# Side-chain swaps in a minibinder for dynein axonemal light chain 1

The target is dynein axonemal light chain 1 from Choreotrichia.

Target sequence: MPGISLREAIRRWEAKSGISPQEATEVSLICQLPSPIEKLDNEINQFENCEKLSLSTNAILQIVPMQRLKNLKILSLARNNIKKIQNLEDVAATLEQLWLSYNLIERLDNLAPLQKLNTFYVSNNRIRSWDEVAKCSQLADLRSVLFLSNPVYSDPDKKANWPLVVKKIPHVESIDGAMVTAALRAEADALD

Starting binder: MNEKELEKLAKEIIKKAERIEEKFEKGEPIDEDGKELLKALEKLYEYAKEHGTKAVKEYFRKRR

This is the structural model for those sequences.
């Protein structure tokens, strides 16, 4: 079934909300039925005042540049078909939360510019190496992560994997919805 | 599947997608919700494959 164009999804949203895309501060384009969004394009730049943009539960293949979204704080791209983290440079100055759970991501590249990112959700992806997880240590403000259901979690008990997450991202405060305790940090410090 | 069943399925899919967004705001895991959403989407796409995408698109056009 061919996907809906971003322009048409925006037209539907505008008709339903009664809000001009250029004035909106929160935009939800989730779950376009029966035809999901497959391709983003320059039409995304209509949302120039947007602070929270959700495009979750579509079939989006690639993240595209968002040159005009100068106020973007929360971007949800969860449950899509994204393989590569890319093209986030234009929103790096403001982006605080990035939700990418349920995608096809193997590599955590291109995160370094996102210095305001405090929340990063990548559960249910294809991350296989702790070297990829360690790339998140570049994000000094990062505090909350979801890593559950990635191949890198070799132990089926999620808690058994948390000490290594803490070791790779020492400043993290929440993993998979649970607070990082002093006991967990001690366990992480004991790892070789 | 009839028009009533298609309507019920569409509402289920949207509700599950919205619940996932709510859980993200709370920092909660979404593994179970994600599986349920994928199953519901699969049912919709199987229906479209069997009965033609035109019928499905017409149903949604009337409701939007």

All structures and binding outcomes here are computed predictions, not experimental measurements.

## 1. E21Y+E25H+I30L

In helix 1, binder E21 hydrogen-bonds to target S54, S56 and S76, while binder E25 forms a salt bridge with target K52. The binder's loop residue I30 rests against target Y102.

After these swaps, the binder is predicted to hold on far more loosely than the starting design, which remains the current lead. The mutant has no reliable pose. Removing both carboxylates may be costly, but no swap is isolated.

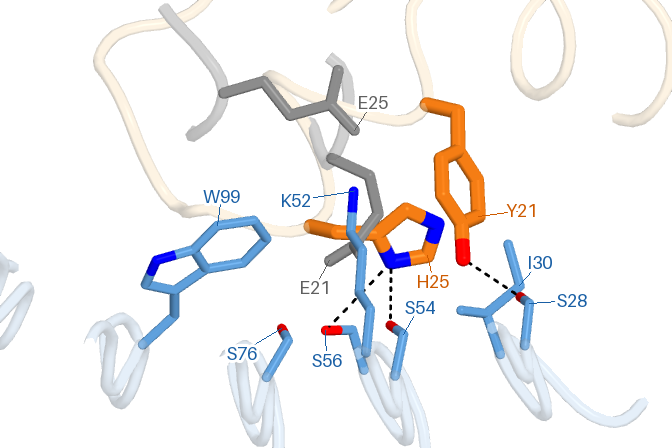
E21Y and E25H near target K52, S54, S56 and W99, with old side chains gray, new ones orange and target residues blue. These views use one predicted model apiece and draw its polar contacts as dashes; the text counts only contacts that most of the models share.

## 2. L41R

Binder L41, in helix 2, only grazes target L33, T57 and R79.

For this mutant, predicted binding strength shrinks sharply. The arginine hydrogen-bonds to the target's T57 backbone, while binder A17 loses T57. A positive charge near target R79 may be unwelcome in this setting.

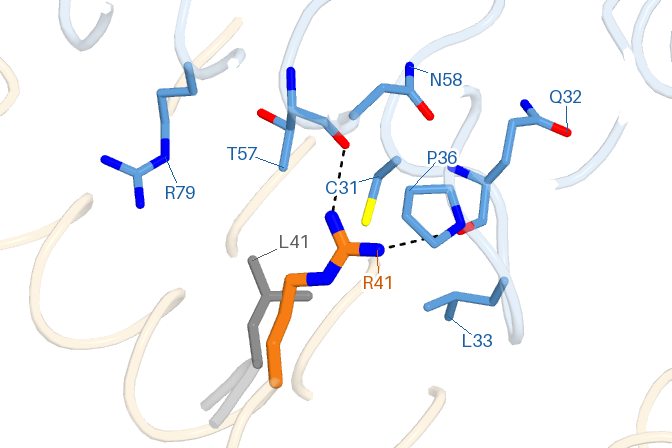
L41R near target L33, T57 and R79.

## 3. E25I+L38F+L41V

Binder E25 pairs with target K52, L38 in helix 2 lies against target R79 and Y102, and L41 makes only glancing contact.

As for this mutant, it ends up binding far worse in the prediction. The pose shifts, binder I25 and V41 find no stable partner, and F38 keeps only target R79. The lost salt bridge is one possible cause.

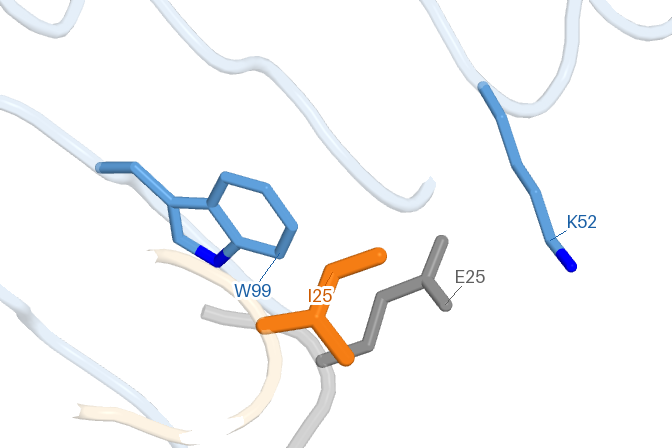
E25I near target K52 and W99.

## 4. F24L+L38D+L41R

Binder F24, in helix 1, spreads across target A78, W99, S101, Y121 and L146. Binder L38 meets target R79 and Y102, and L41 is scarcely engaged.

With these swaps, the binder is expected to bind more strongly, and all three carry forward into the current lead. Binder L24 keeps only target A78, D38 forms a salt bridge with target R79, and R41 hydrogen-bonds to the target backbone at Q32 and P34. Binder I30 and D31 gain hydrogen bonds to target Y102. L41R alone fared badly, so context matters; perhaps D38 offsets the nearby positive charge.

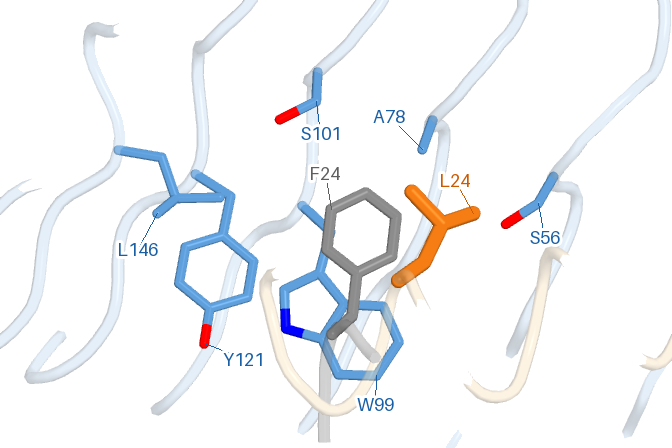
F24L near target A78, W99, Y121 and L146.

## 5. A17Y

Binder A17, in helix 1, sits against target C31.

The A17Y form grips less tightly than the current lead in the model. Tyrosine also reaches target I30, but binder I14 loses target L33 and binder R41 loses its bond to target P34. The ring may be too bulky here.

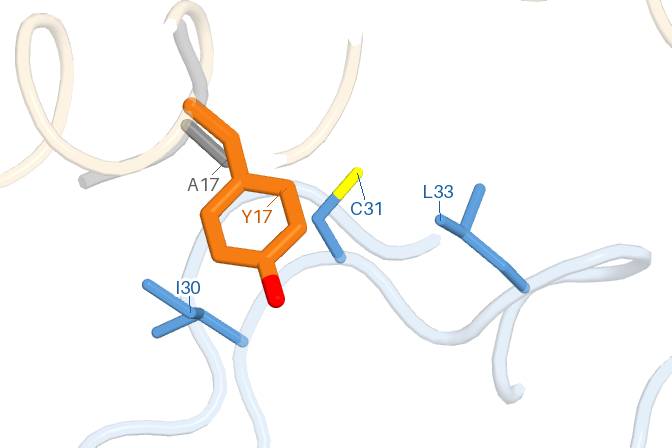
A17Y near target I30, C31 and L33.

## 6. L44F

Binder L44, in helix 2, touches target P34.

After L44F, the predicted hold is looser than the current lead's. Phenylalanine gains no partner, while binder R41 loses its bond to target P34 and binder A48 leaves target M1. The larger side chain probably nudges helix 2 out of place.

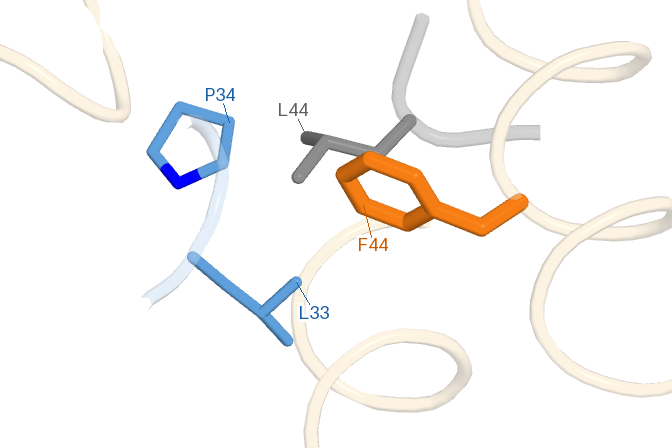
L44F near target L33 and P34.

## 7. I30F

Binder I30 nestles against target R79 and Y102, and its backbone hydrogen-bonds to Y102.

For the I30F mutant, computed binding strength falls. The ring adds target S101, but the backbone bond disappears, as does the one from binder G34 to target R79. An aromatic group may crowd the loop.

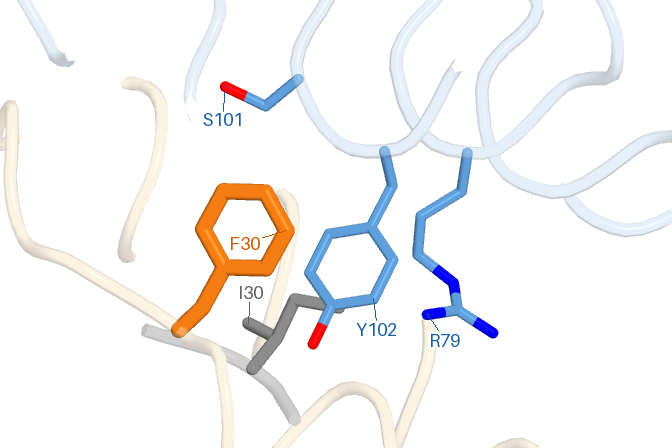
I30F near target R79, S101 and Y102.

## 8. L24F

Binder L24 touches only target A78; this swap restores the starting residue.

As for L24F, the binder ends up with worse predicted binding, which isolates a benefit of leucine in this background. Phenylalanine recovers its broad patch, including target W99 and Y121, yet binder I30 and G34 lose their backbone bonds to target Y102 and R79. Filling that patch seems to compromise the neighboring loop.

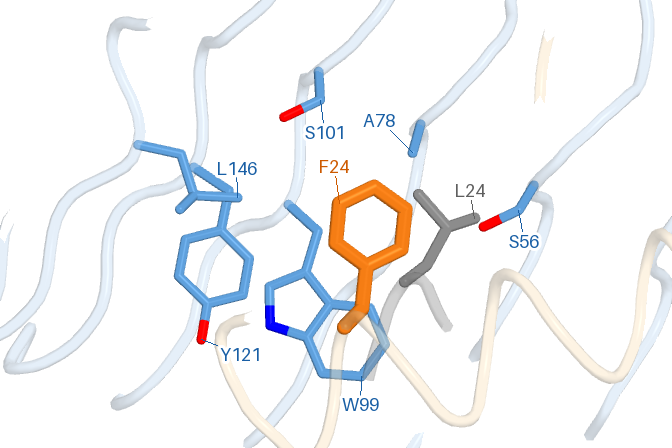
L24F near target A78, W99, Y121 and L146.

## 9. A17N+E21V+R41E

Binder A17 touches target C31, E21 bonds to target S54 and S56, and R41 bonds to the target's Q32 and P34 backbone.

With these swaps, the binder is expected to bind far less strongly, and no dependable pose emerges. Glutamate cannot donate hydrogen bonds to backbone carbonyls as arginine can, though the other swaps may also contribute.

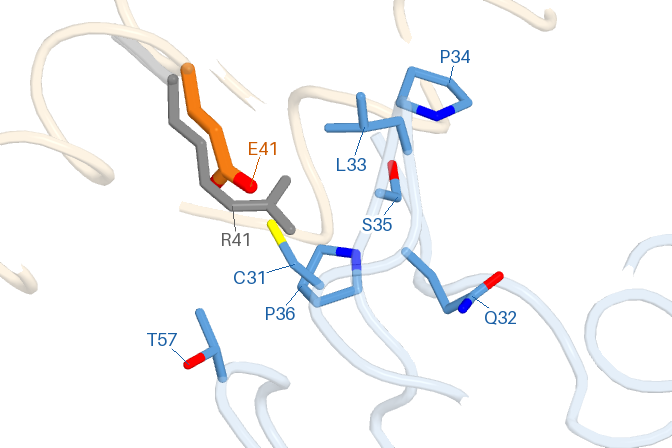
R41E, with the mutant laid onto the earlier design's pose, near target Q32, P34 and P36.

## 10. R64E

R64, the binder's last residue, just brushes target K16.

The R64E form has a weaker predicted grip. Glutamate touches target R12 without forming a salt bridge, and binder R61 loses its backbone bond to target R11. An acid looks suited to this basic helix, and the contacts do not clearly explain the result.

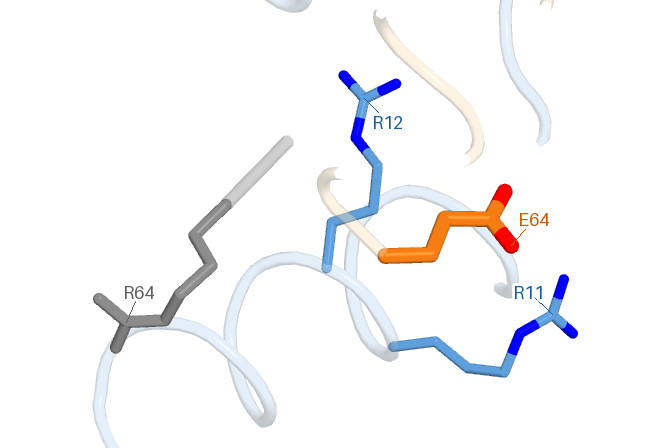
R64E, with the old binder laid onto the new pose, near target R11 and R12.

## 11. P29L

Binder P29, in the loop after helix 1, hardly reaches target Y102.

After P29L, the modelled hold is looser than the current lead's. Leucine meets target L148 and D176, but binder I30 and G34 lose their backbone bonds to target Y102 and R79. The nonpolar side chain may draw the loop away from those partners.

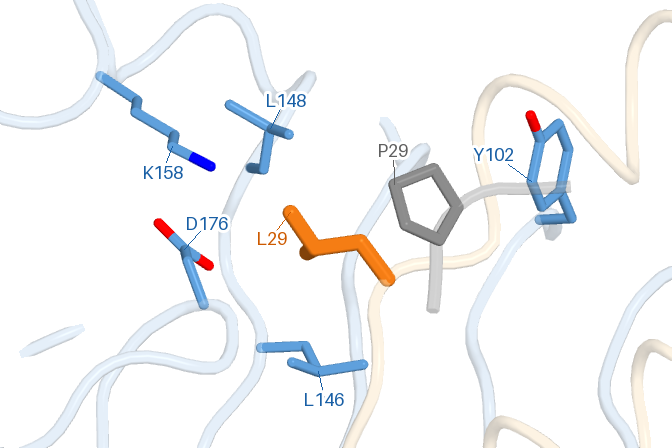
P29L near target Y102, L148 and D176.

## 12. L24M

Binder L24 rests on target A78.

For L24M, predicted binding strength drops. Methionine touches the same residue, so the contacts offer no explanation. Leucine's compact, branched shape may simply fit better.

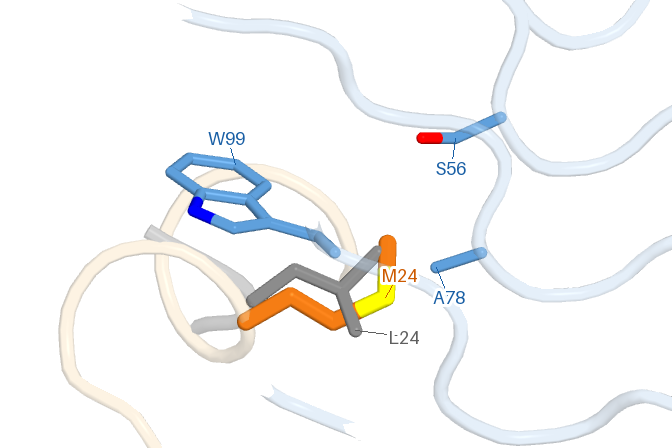
L24M near target S56, A78 and W99.

## 13. I30Y+R41V+R61D

Binder I30 engages target R79 and Y102, and R41 bonds to target Q32 and P34. In helix 3, binder R61 makes a backbone hydrogen bond with target R11.

As for this mutant, its computed binding is far worse. Binder D61 gains a salt bridge with target R12, but V41 has no lasting contact, and Y30 touches target S101 and Y102 without the backbone bond. The lost hydrogen bonds plausibly outweigh the new charge pair.

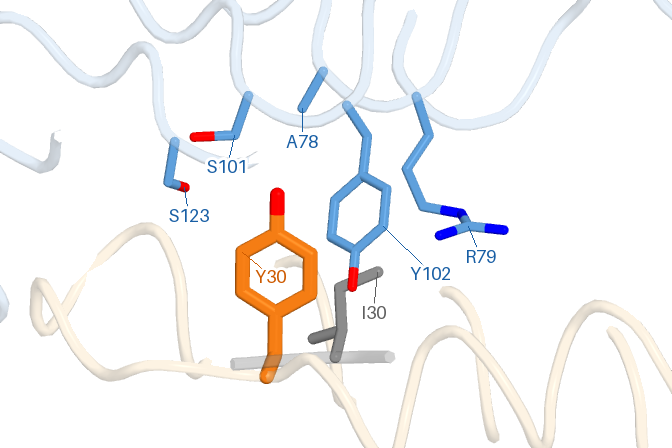
I30Y near target R79, S101 and Y102.

## 14. E21W

Binder E21 touches target I30 and hydrogen-bonds to target S54 and S56.

With E21W, the binder is predicted to bind about as strongly, and the current lead stays. Tryptophan lies across target S28, I30 and S54. Its broad surface may compensate for the missing hydrogen bonds, so glutamate appears dispensable here.

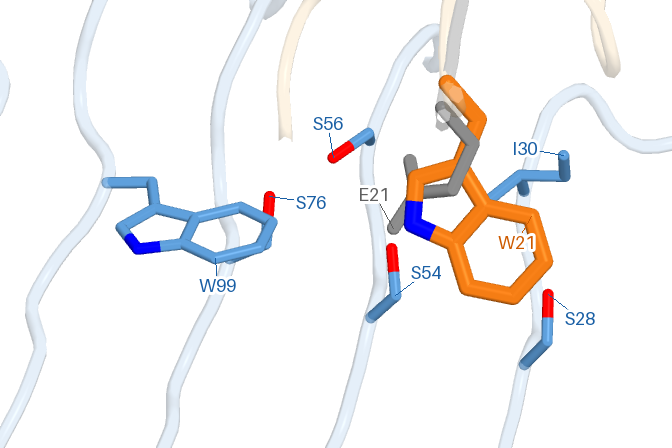
E21W near target S28, I30, S54 and S56.

## 15. R41W

Binder R41 bonds to the target backbone at Q32 and P34 and lies against P36.

The R41W form grips less tightly in the model. Tryptophan touches target L33 and P36 but makes neither bond, and binder I30 and D31 lose hydrogen bonds to target Y102. In this background, the target loop seems to prefer a flexible donor to a bulky ring.

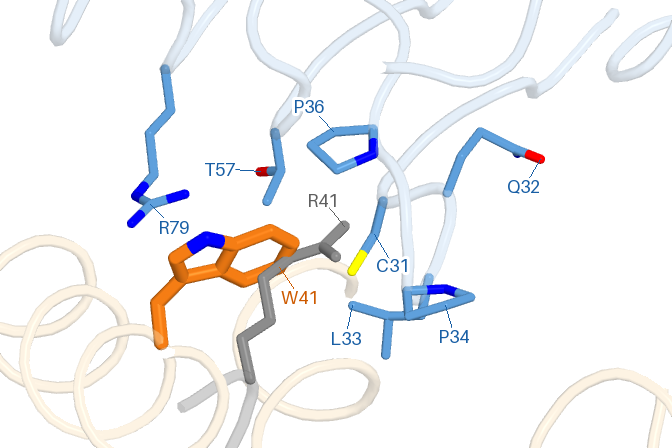
R41W near target Q32, L33, P34 and P36.

## 16. P29Q

Binder P29 makes only marginal contact with target Y102.

After P29Q, the binder is predicted to hold on more tightly, and the swap joins the current lead. Glutamine hydrogen-bonds to target Y102 and N124 and touches L148. Leucine also reached L148 yet fared worse, so the polar amide probably makes the difference.

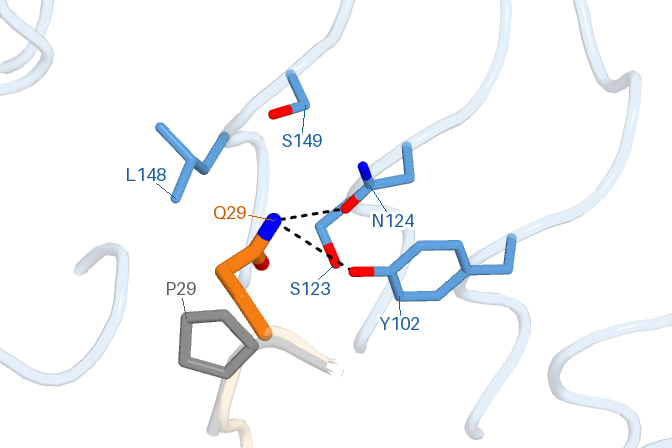
P29Q near target Y102, N124 and L148.

## 17. A10I+L44V+K57E

Binder A10, in helix 1, skims target L33. Binder L44 touches target P34, and K57 in helix 3 touches target M1.

For this mutant, predicted binding strength persists about unchanged, and the swaps are not kept. Binder I10 now meets target L33 while I14 loses it; V44 retains target P34, and E57 has no consistent partner. Gains and losses may cancel.

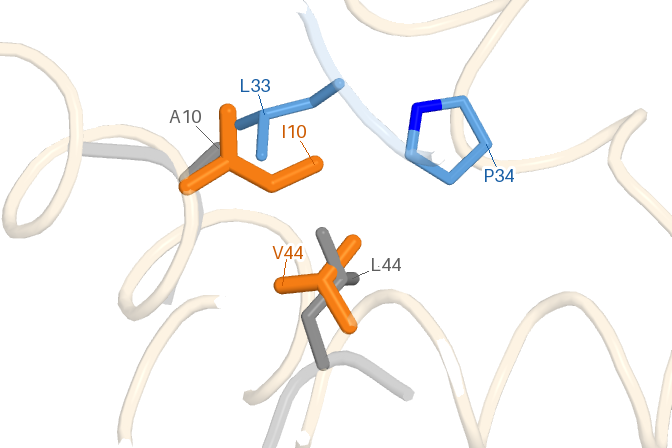
L44V and A10I near target L33 and P34.

## 18. E18K+E21I+E25M

Along helix 1, binder E18 grazes target I30, E21 bonds to target S54 and S56, and E25 pairs with target K52 beside W99.

As for this mutant, it ends up binding far worse in the prediction. Binder K18 stays peripheral, while I21 and M25 touch target W99 without the former polar bonds. Removing these acids and adding a lysine probably suits target K52 poorly, though no single swap can be blamed.

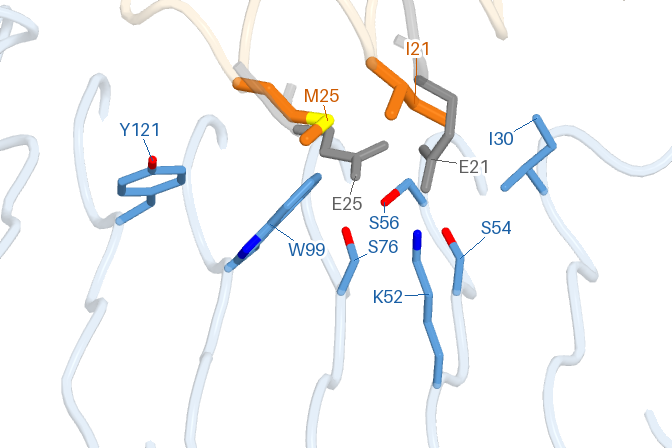
E21I and E25M near target K52, S54, S56 and W99.

## The resulting design

The best design is mutant 16, carrying F24L+P29Q+L38D+L41R relative to the start. It is predicted to bind far better than the starting binder, with a confidently modelled interface.

Final binder: MNEKELEKLAKEIIKKAERIEEKLEKGEQIDEDGKELDKAREKLYEYAKEHGTKAVKEYFRKRR

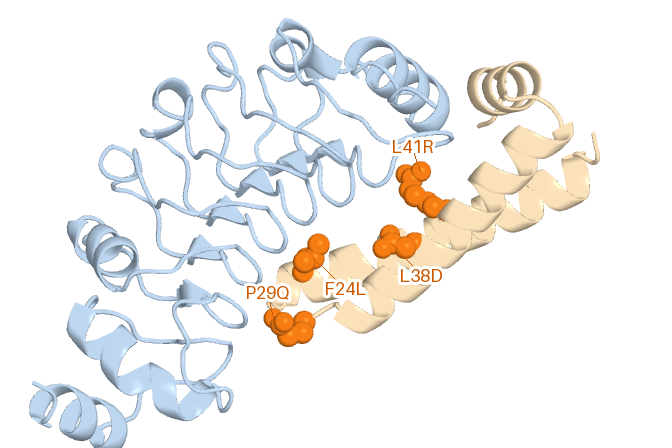
The whole final complex, with the target pale blue, the binder pale orange and side chains that differ from the start as orange spheres.

## What this target wants from a binder

The predictions favor a binder loop that hydrogen-bonds closely to target Y102, with glutamine at 29 also reaching target N124, isoleucine at 30 and D31 alongside. Leucine at binder 24, beside target A78, does better than phenylalanine or methionine.

On helix 2, they favor aspartate at 38 facing target R79, together with arginine at 41 bonding to the target loop around Q32. D38 is never tested alone, and R41 does poorly as a lone swap in the starting design.

On helix 1, glutamate at 25 opposite target K52 looks worth keeping: every mutant lacking it fares far worse, though always with other swaps. Position 21 accepts glutamate or tryptophan. Nonpolar binder I13, I14, L44 and F60 cover target L33 and P34.

The predictions disfavor aromatic rings at binder 17, 24, 30, 41 and 44, leucine at 29 and glutamate at 64. Added contact often comes at the expense of hydrogen bonds to target Y102, R79 or the loop around Q32, and preserving those bonds appears to matter more.